Designing a minibinder against CheW

A glutamate on one strand of the chemotaxis protein CheW offers a binder a charge to pair with, right beside a stretch of exposed backbone and nonpolar side chains. The target here is CheW from an unclassified Deltaproteobacteria organism, or possibly one domain of it, and the binder is a helical protein of 69 residues. None of these designs has been made or tested, so all structures and binding outcomes are predictions.

Target sequence: MLFLLFEIGSTRYCIEASQVVEVTPLLCLRTLPFAPPYVSGLMNYRGGIVPVIDLSVLLGQKPSRPFFSTRIVLVHFRGADKGTHILGLMAEKATETISRQEEDFKTTGIAIGEARFLGKVVSDERGMIQRLETGQMLPESVQRLLFADTREAV

Starting binder: NEEEARRFFFRLLRRYDEYIDDPEELFELAFLAFRLHVAAENPDVDEEEARKKLRKWFEEYLKERRKRQ

Backbone model:
């Protein structure tokens, strides 16, 4: 299985490539008033509106730095409305891939309240990599805000 | 098939070329996007071999781009 690597602070994370719709450079986003701080804004993707969250802010850190290697990772997101949506994840150093099998991942046994979207872990020669589970990233109220008026692509 | 893959890579390059001036940065983003797109079909293709092939296609793209200017 292929995984996209990225960083939040000094910690490496991954998401399965099958969940990735596309990786884009940082784009200008339309800001959303009243959204939580980790909602960076909205982008136009193929004529549709896609909300973007900053993973650094979601984890209680400073905003992602605007480096070239900071990218928007568009992922499939299954909402509480049972609909399939596209969600943008802004993350630093979204530049590398790793190939691993499902069996390579181990359960951490660590439960953190805001970290419900953190899955199993794997290692390489540089240390640990934390897998992200996108389906539990957003409260239902935030999902209603972000996906209520999504326009169809033309 | 290889022809479809090459056309897809060229579409990625044309899209990112609008935002990225540095040729090396353009290649690296398009290479990553290509790898992620084909991961479901063949995730165990050697990264070095894939990079060599896509580097050749990138040089072809740059030649075609220069002719259009």
């Amino acid at each position: 299985m292929l995984f996209l690597l990225f960083e939040i602070g000094s910690t490496r994370y991954c998401i399965e490539a099958s969940q990735v719709v596309e990786v884009t450079p940082l784009l200008c986003l339309r800001t959303l008033p009243f959204a939580p701080p980790y909602v960076s804004g909205l982008m136009n993707y193929r004529g549709g509106i896609v909300p973007v969250i900053d993973l650094s802010v979601l984890l209680g850190q400073k905003p992602s730095r605007p480096f070239f290697s900071t990218r928007i990772v568009l992922v499939h997101f299954r909402g509480a409305d049972k609909g399939t949506h596209i969600l943008g994840l802004m993350a630093e150093k979204a530049t590398e891939t790793i190939s691993r099998q499902e069996e390579d991942f181990k359960t951490t046994g660590i439960a953190i309240g805001e970290a419900r979207f953190l899955g199993k872990v794997v290692s390489d020669e540089r240390g640990m990599i934390q897998r992200l589970e996108t389906g539990q990233m957003l409260p239902e109220s935030v999902q209603r805000l972000l996906f209520a008026d999504t326009r169809e692509a033309v | 098939n290889e022809e479809e893959a090459r056309r897809f890579f060229f579409r990625l390059l044309r899209r990112y070329d609008e935002y990225i001036d540095d040729p090396e940065e353009l290649f690296e983003l398009a290479f990553l996007a290509f790898r992620l797109h084909v991961a479901a079909e063949n995730p165990d293709v050697d990264e070095e071999e894939a990079r060599k092939k896509l580097r050749k296609w990138f040089e072809e793209y740059l030649k075609e781009r220069r002719k259009r200017q």

That glutamate is the target's E22. From the binder's first helix, R15 forms a salt bridge with it while sitting near the like charge of target R46. Binder Y16 hydrogen bonds to E22 and the backbone of V23, and Y19 rests on target L27. From the second helix, E25 meets target F68, L29 covers V23, P25 and R71, L32 lies against L4 and T95, and L36 against L4 and A17. In a loop, binder P43 touches target M1.

Each design makes substitutions in the current lead, initially the starting binder, and is compared with it.

1. R11->D/A33->N changes one residue on each of the first two helices, neither in lasting contact with the target. The result is a much better predicted binder and becomes the current lead. D11 still makes no consistent contact, while N33 sits against target V23 and hydrogen bonds to its backbone. Giving that backbone a polar partner is the likeliest source of the gain, though the substitutions are not tested separately.

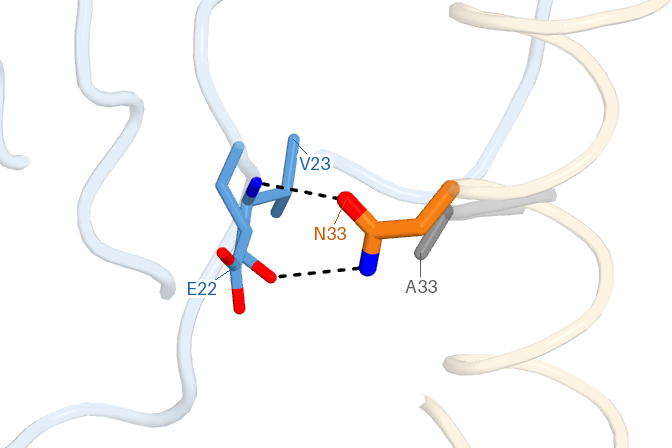
A33->N near target E22 and V23, with the old side chain in gray, the new one in orange and target residues in blue. The close-ups each come from a single predicted structure, whose polar contacts are dashed; a bond that most other predictions lack is treated as absent in the text.

2. R35->K/L36->E alters neighbors on the second helix, where R35 hydrogen bonds to target T97 and L36 lies against L4 and A17. Computed binding goes down sharply. The binder can no longer be placed reliably, so there are no new contacts to read. Lysine keeps the charge at 35, which makes the carboxylate facing a nonpolar patch the stronger suspect.

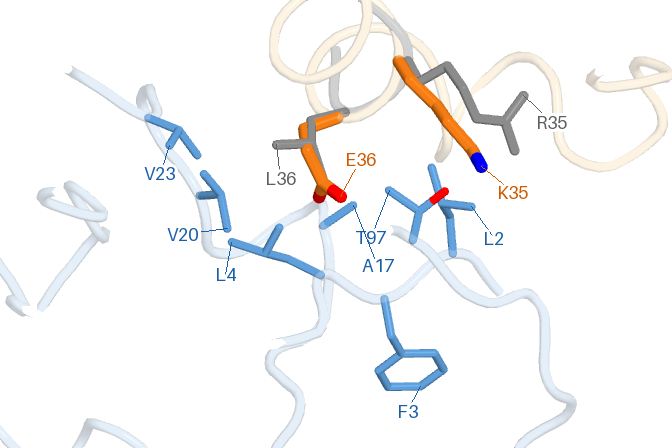
R35->K/L36->E, laid onto the earlier design's pose, with target L4, A17 and T97 among the residues shown.

3. L32->F/N33->D enlarges the leucine that touches target L4, V23 and T95, and puts a charge on the residue bonded to the V23 backbone. This design is predicted to bind far worse. F32 reaches additional target residues, A94, E96 and T97, but binder L36 loses A17. D33 keeps the backbone bond, now near the like charge of E22. The ring may be too bulky for the helix to seat properly, although this pair cannot settle the cause.

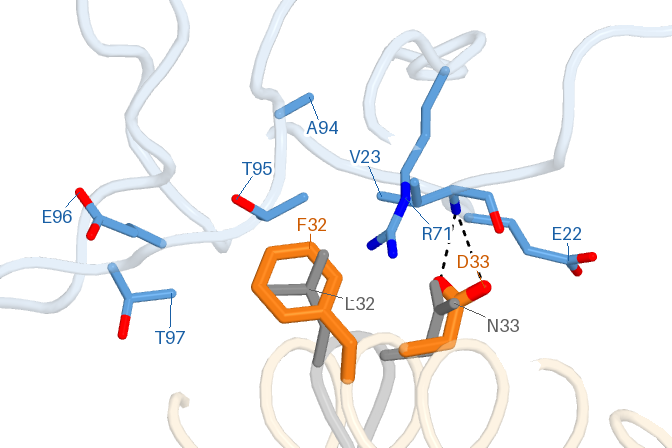
L32->F/N33->D with target E22, V23 and A94 through T97.

4. Y16->S/A40->I shrinks the tyrosine that bonds to target E22 and V23 and leans on P25, and enlarges an alanine that grazes L2. Computed binding is essentially unchanged, and the current lead stays. S16 falls out of contact, while I40 reaches target S18. Either the tyrosine contributes little in this lead or the isoleucine makes up for it.

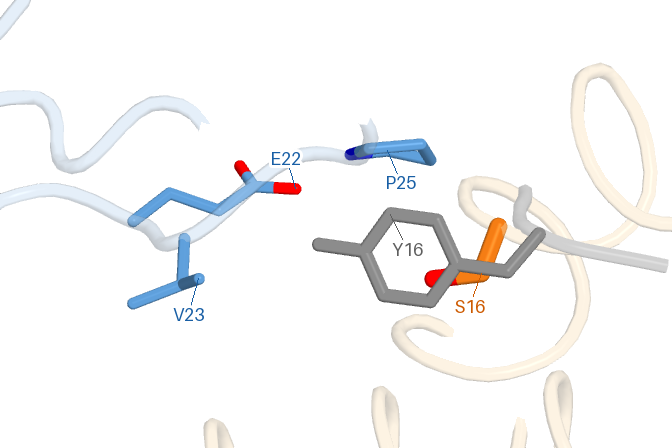
Y16->S with target E22, V23 and P25.

5. R35->A/K67->A trims the arginine bonded to target T97 and a third-helix lysine with no regular target partner. The prediction hardly moves, so neither substitution is kept. A35 only brushes target L2, A67 stays out of contact, and binder L32 picks up E96. The bond to T97 appears dispensable, which points further toward L36->E as the trouble in design 2.

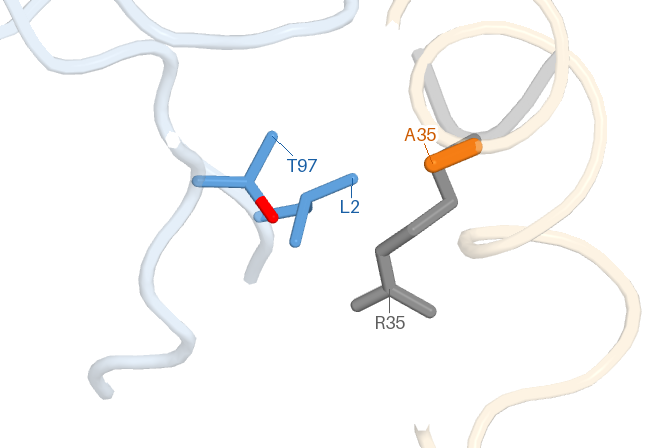
R35->A with target L2 and T97.

6. L29->K/L36->D puts charges in place of two second-helix leucines, the first covering target V23, P25 and R71, the second L4 and A17. The predicted loss is large, and no dependable bound arrangement emerges. A lysine at 29 would face the positive R71, and an aspartate at 36 would give up water for a nonpolar surface. Either could be costly, and both acidic replacements of L36 now belong to designs with heavy predicted losses.

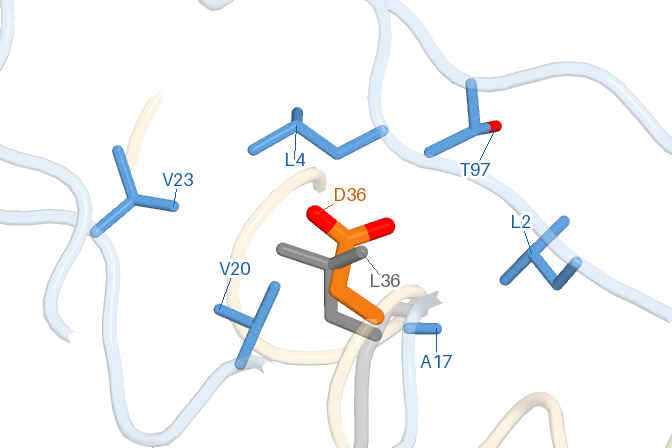
L29->K/L36->D, laid onto the earlier design's pose, with the aspartate shown near target L4 and A17.

7. L32->R is a single substitution of the leucine that sits against target L4, V23 and T95. It gives a much poorer predicted binder. R32 hydrogen bonds to T97 and the T95 backbone, and binder E47 also bonds to T97, but the arginine loses V23 and comes close to target R71. The new bonds apparently cannot pay for charge repulsion and the loss of leucine's nonpolar fit.

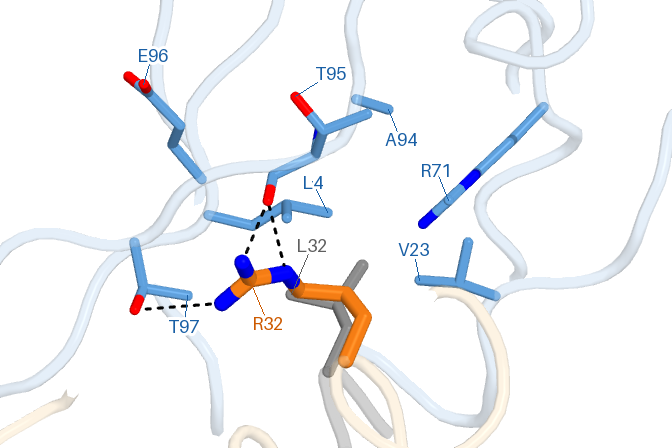
L32->R among target L4, V23, R71, T95 and T97.

8. R15->W/R35->Q replaces two arginines, the first paired with target E22 and close to R46, the second bonded to T97. Predicted binding stays about level, and the current lead is retained. W15 lies against R46, while Q35 just skims L2. Giving up the salt bridge may be offset by removing the repulsion from R46 and laying a ring against it.

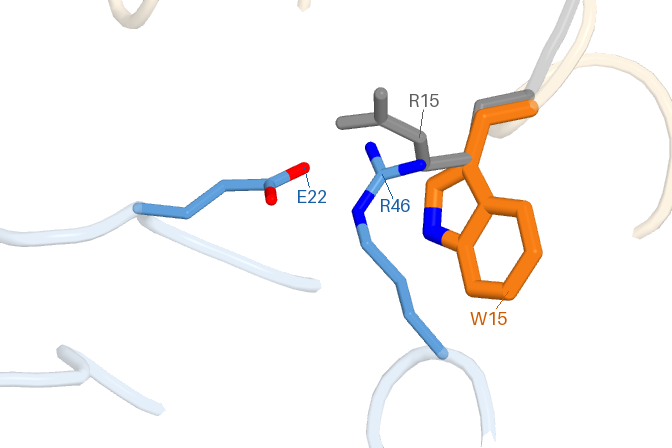
R15->W with target E22 and R46.

9. Y16->I changes only the tyrosine that contacts target E22, V23 and P25. There is no clear predicted gain or loss, and the substitution is set aside. I16 has no persistent partner, but binder Y19 now touches P25. Together with design 4, this suggests that the tyrosine's hydrogen bonds add little in this lead, perhaps because water can satisfy the same groups.

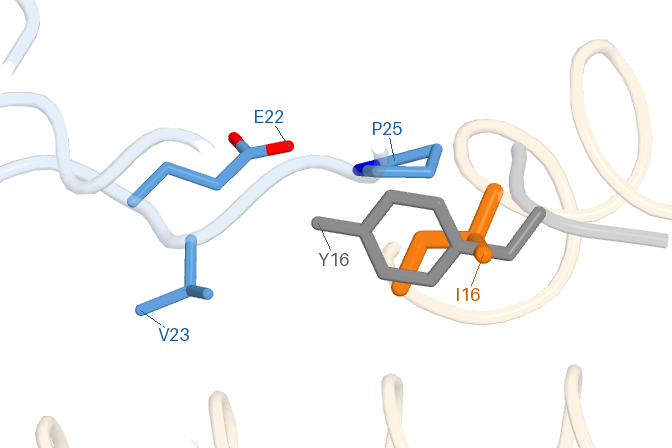
Y16->I with target E22, V23 and P25.

10. R15->F/N33->D exchanges the arginine near target E22 and R46, along with the asparagine bonded to the V23 backbone. Computed binding goes up, making this the current lead. F15 rests against R46, D33 holds the backbone bond despite the nearby charge of E22, and binder Y16 gains T24. An aromatic face suits an arginine, but tryptophan made that contact without a gain, so the credit stays with the pair. Since aspartate is tolerated here, L32->F looks the likelier problem in design 3.

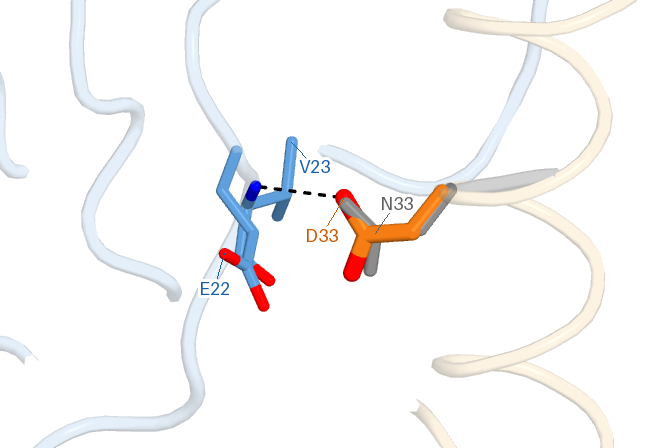
N33->D with target E22 and V23.

11. Y16->H/K67->A replaces a tyrosine that now lies across target E22, T24 and P25 and bonds to E22 and V23, plus the lysine outside the interface. The design is predicted to bind worse. H16 makes only glancing contact with that stretch. Binder F15 gains target E22 and Y45, but L32 and D33 no longer sit snugly against V23. Histidine is the probable cause, since K67->A was part of a neutral design earlier.

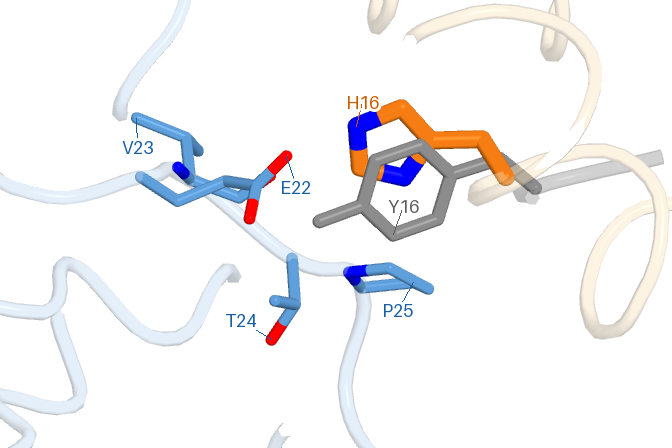
Y16->H with target E22, V23, T24 and P25.

12. F15->V/L32->I puts beta-branched side chains in place of the ring on target R46 and the leucine on L4, V23 and T95. A large predicted loss follows. V15 loses hold of the target. I32 keeps the leucine's partners and adds E96, yet binder Y16 eases off E22 and T24, and L29 off V23. Valine seems too short, and branching next to the backbone suits helices poorly, so both substitutions may contribute.

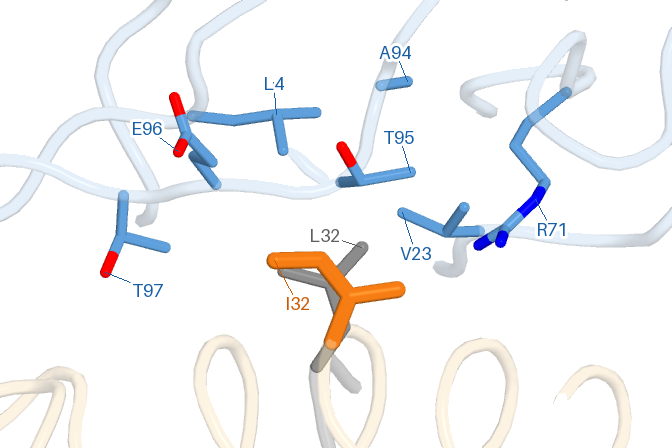
L32->I with target L4, V23, T95 and E96.

13. D33->G/A39->S removes the side chain bonded to the target's V23 backbone and adds a hydroxyl to an alanine resting on L2. Computed binding falls steeply. G33 has no stable contact, S39 scarcely reaches L2, and binder Y16 loses T24, although F15 gains E22. Losing the backbone bond is a plausible cause that mirrors design 1, but glycine's tendency to loosen a helix and the serine could also matter.

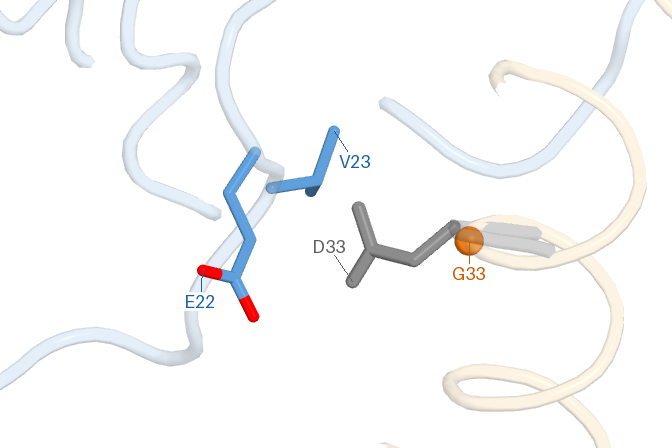
D33->G with target E22 and V23.

14. Y16->H now comes alone, again replacing the tyrosine that spans target E22 through P25. It is a poorer predicted binder. H16 bonds to the V23 backbone and touches T24 but gives up E22 and P25. Binder F15 gains E22, T24 and Y45, while L32 and D33 again lose their close fit on V23. The smaller ring may let the interface shift, and position 16 seems to matter more in this lead than when serine and isoleucine were tried.

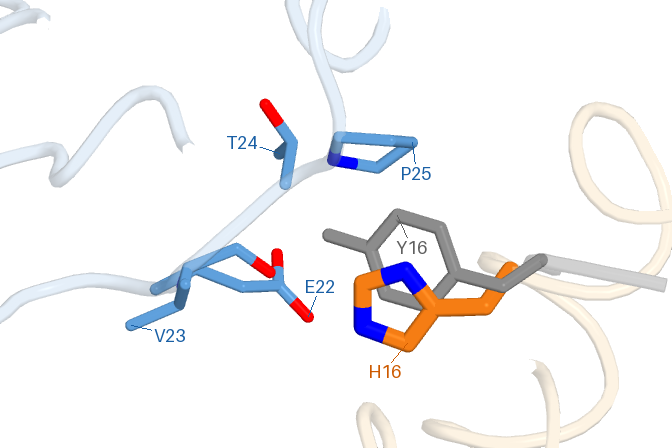
Y16->H on its own, with target E22 through P25.

15. L12->Q/F15->H makes two first-helix residues more polar: a leucine at the fringe of target E22 and R46, and the phenylalanine against R46. The design is predicted to bind much worse. Both new side chains only graze E22 and R46. Histidine's smaller, more polar ring probably fails to replace the phenylalanine contact, though a cost from losing the leucine cannot be excluded.

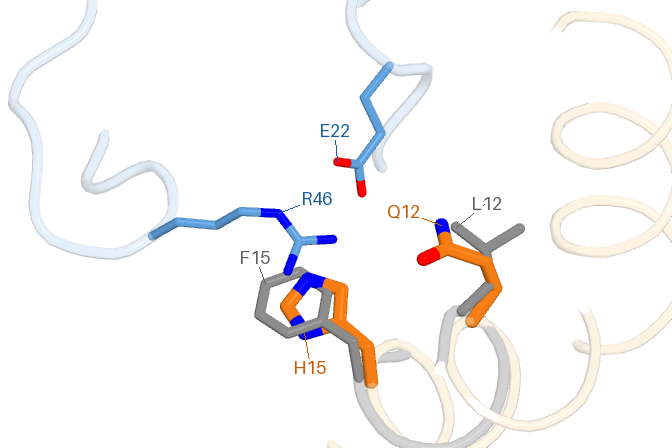
L12->Q/F15->H with target E22 and R46.

16. Y16->W enlarges the ring that covers target E22, T24 and P25 and hydrogen bonds to E22 and V23. This is a better predicted binder, and it takes over as the current lead. W16 gives up the V23 backbone bond but keeps the bond to E22 and extends its coverage to L27. With only one substitution, the gain belongs to tryptophan, most likely because its broad indole ring covers more surface while still donating a hydrogen bond.

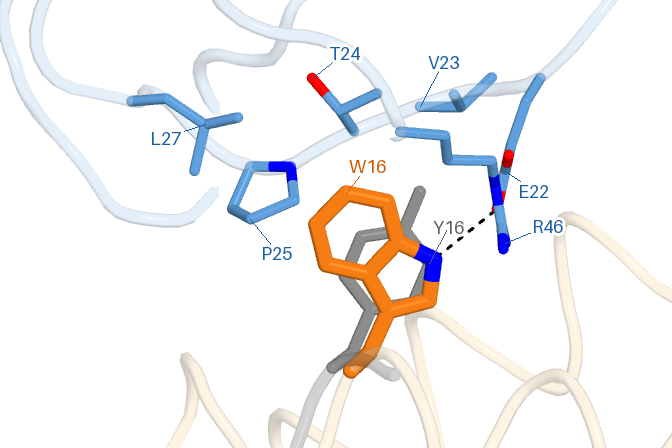
Y16->W with target E22 through P25, L27 and R46.

17. F15->N/L32->I swaps the ring beside target R46 for a small amide and reshapes the leucine touching L4, V23 and T95. Computed binding drops a long way. N15 hardly reaches E22 or R46, while I32 again keeps its partners and adds E96. Contacts shuffle elsewhere, with binder W16 easing off E22, Y19 off L27 and D33 off V23. As in design 12, the lost ring and the isoleucine cannot be told apart as causes.

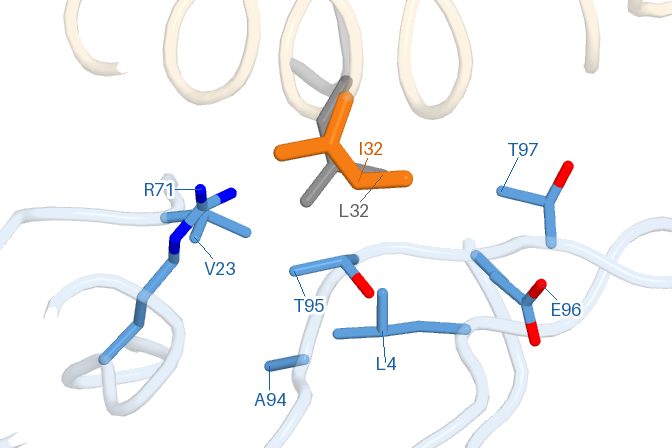
L32->I with target L4, V23, R71 and A94 through T97.

18. L12->R/W16->H puts a charge on the leucine bordering target E22 and R46, and shrinks the ring that reaches from E22 to L27. The outcome is a large predicted loss. R12 forms a salt bridge with E22, though close to R46, and binder D11 pairs with R46. H16 has only a bond to the V23 backbone. The new salt bridges apparently do not make up for the surface that tryptophan covered, in line with the earlier histidine designs.

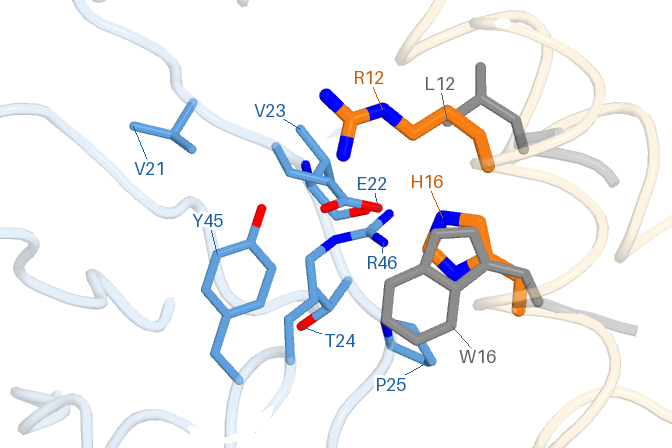
L12->R/W16->H with target E22 through P25, Y45 and R46.

The best overall is design 16, which carries R11->D/R15->F/Y16->W/A33->D relative to the start. It is predicted to bind far better than the starting binder, and its interface is modelled with confidence.

Final binder: NEEEARRFFFDLLRFWDEYIDDPEELFELAFLDFRLHVAAENPDVDEEEARKKLRKWFEEYLKERRKRQ

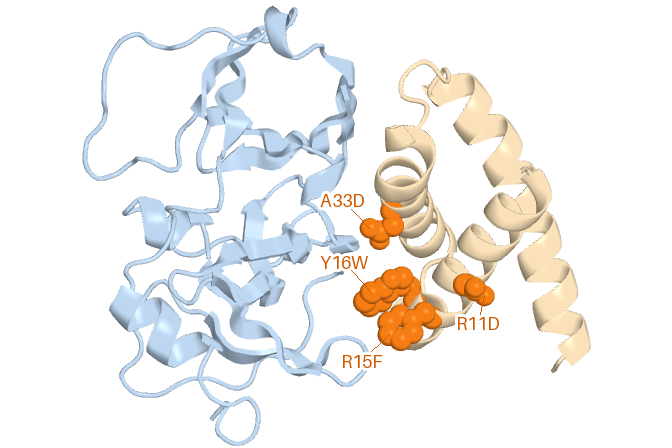
The whole final complex, with the target in pale blue, the binder in pale orange and the side chains that differ from the start as orange spheres.

The predictions favor a row of leucines on the binder's second helix: L29 over target V23, T24, P25 and R71, L32 over L4, V23 and T95, and L36 over L4, A17 and T97. Every design that disturbs this row is a much poorer predicted binder, though only L32->R is tested alone. Beside the row, position 33 does best with a short polar side chain, asparagine or aspartate, that can hydrogen bond to the target's V23 backbone.

On the first helix, the predictions favor aromatic rings. Tryptophan at 16 bonds to target E22 and covers T24, P25 and L27, and phenylalanine at 15 lies against R46, with the evidence for the latter coming only from paired substitutions. Binder Y19 on L27 and E25 on F68 complete the interface but are never varied, while R35 and K67 appear replaceable.

The things to avoid, on these predictions, are charges in the leucine row, histidine at 16, and probably a bulkier or beta-branched residue at 32, a small one at 15 or glycine at 33. Extra hydrogen bonds and salt bridges bring no predicted gain here when they come at the cost of a well-fitted nonpolar side chain.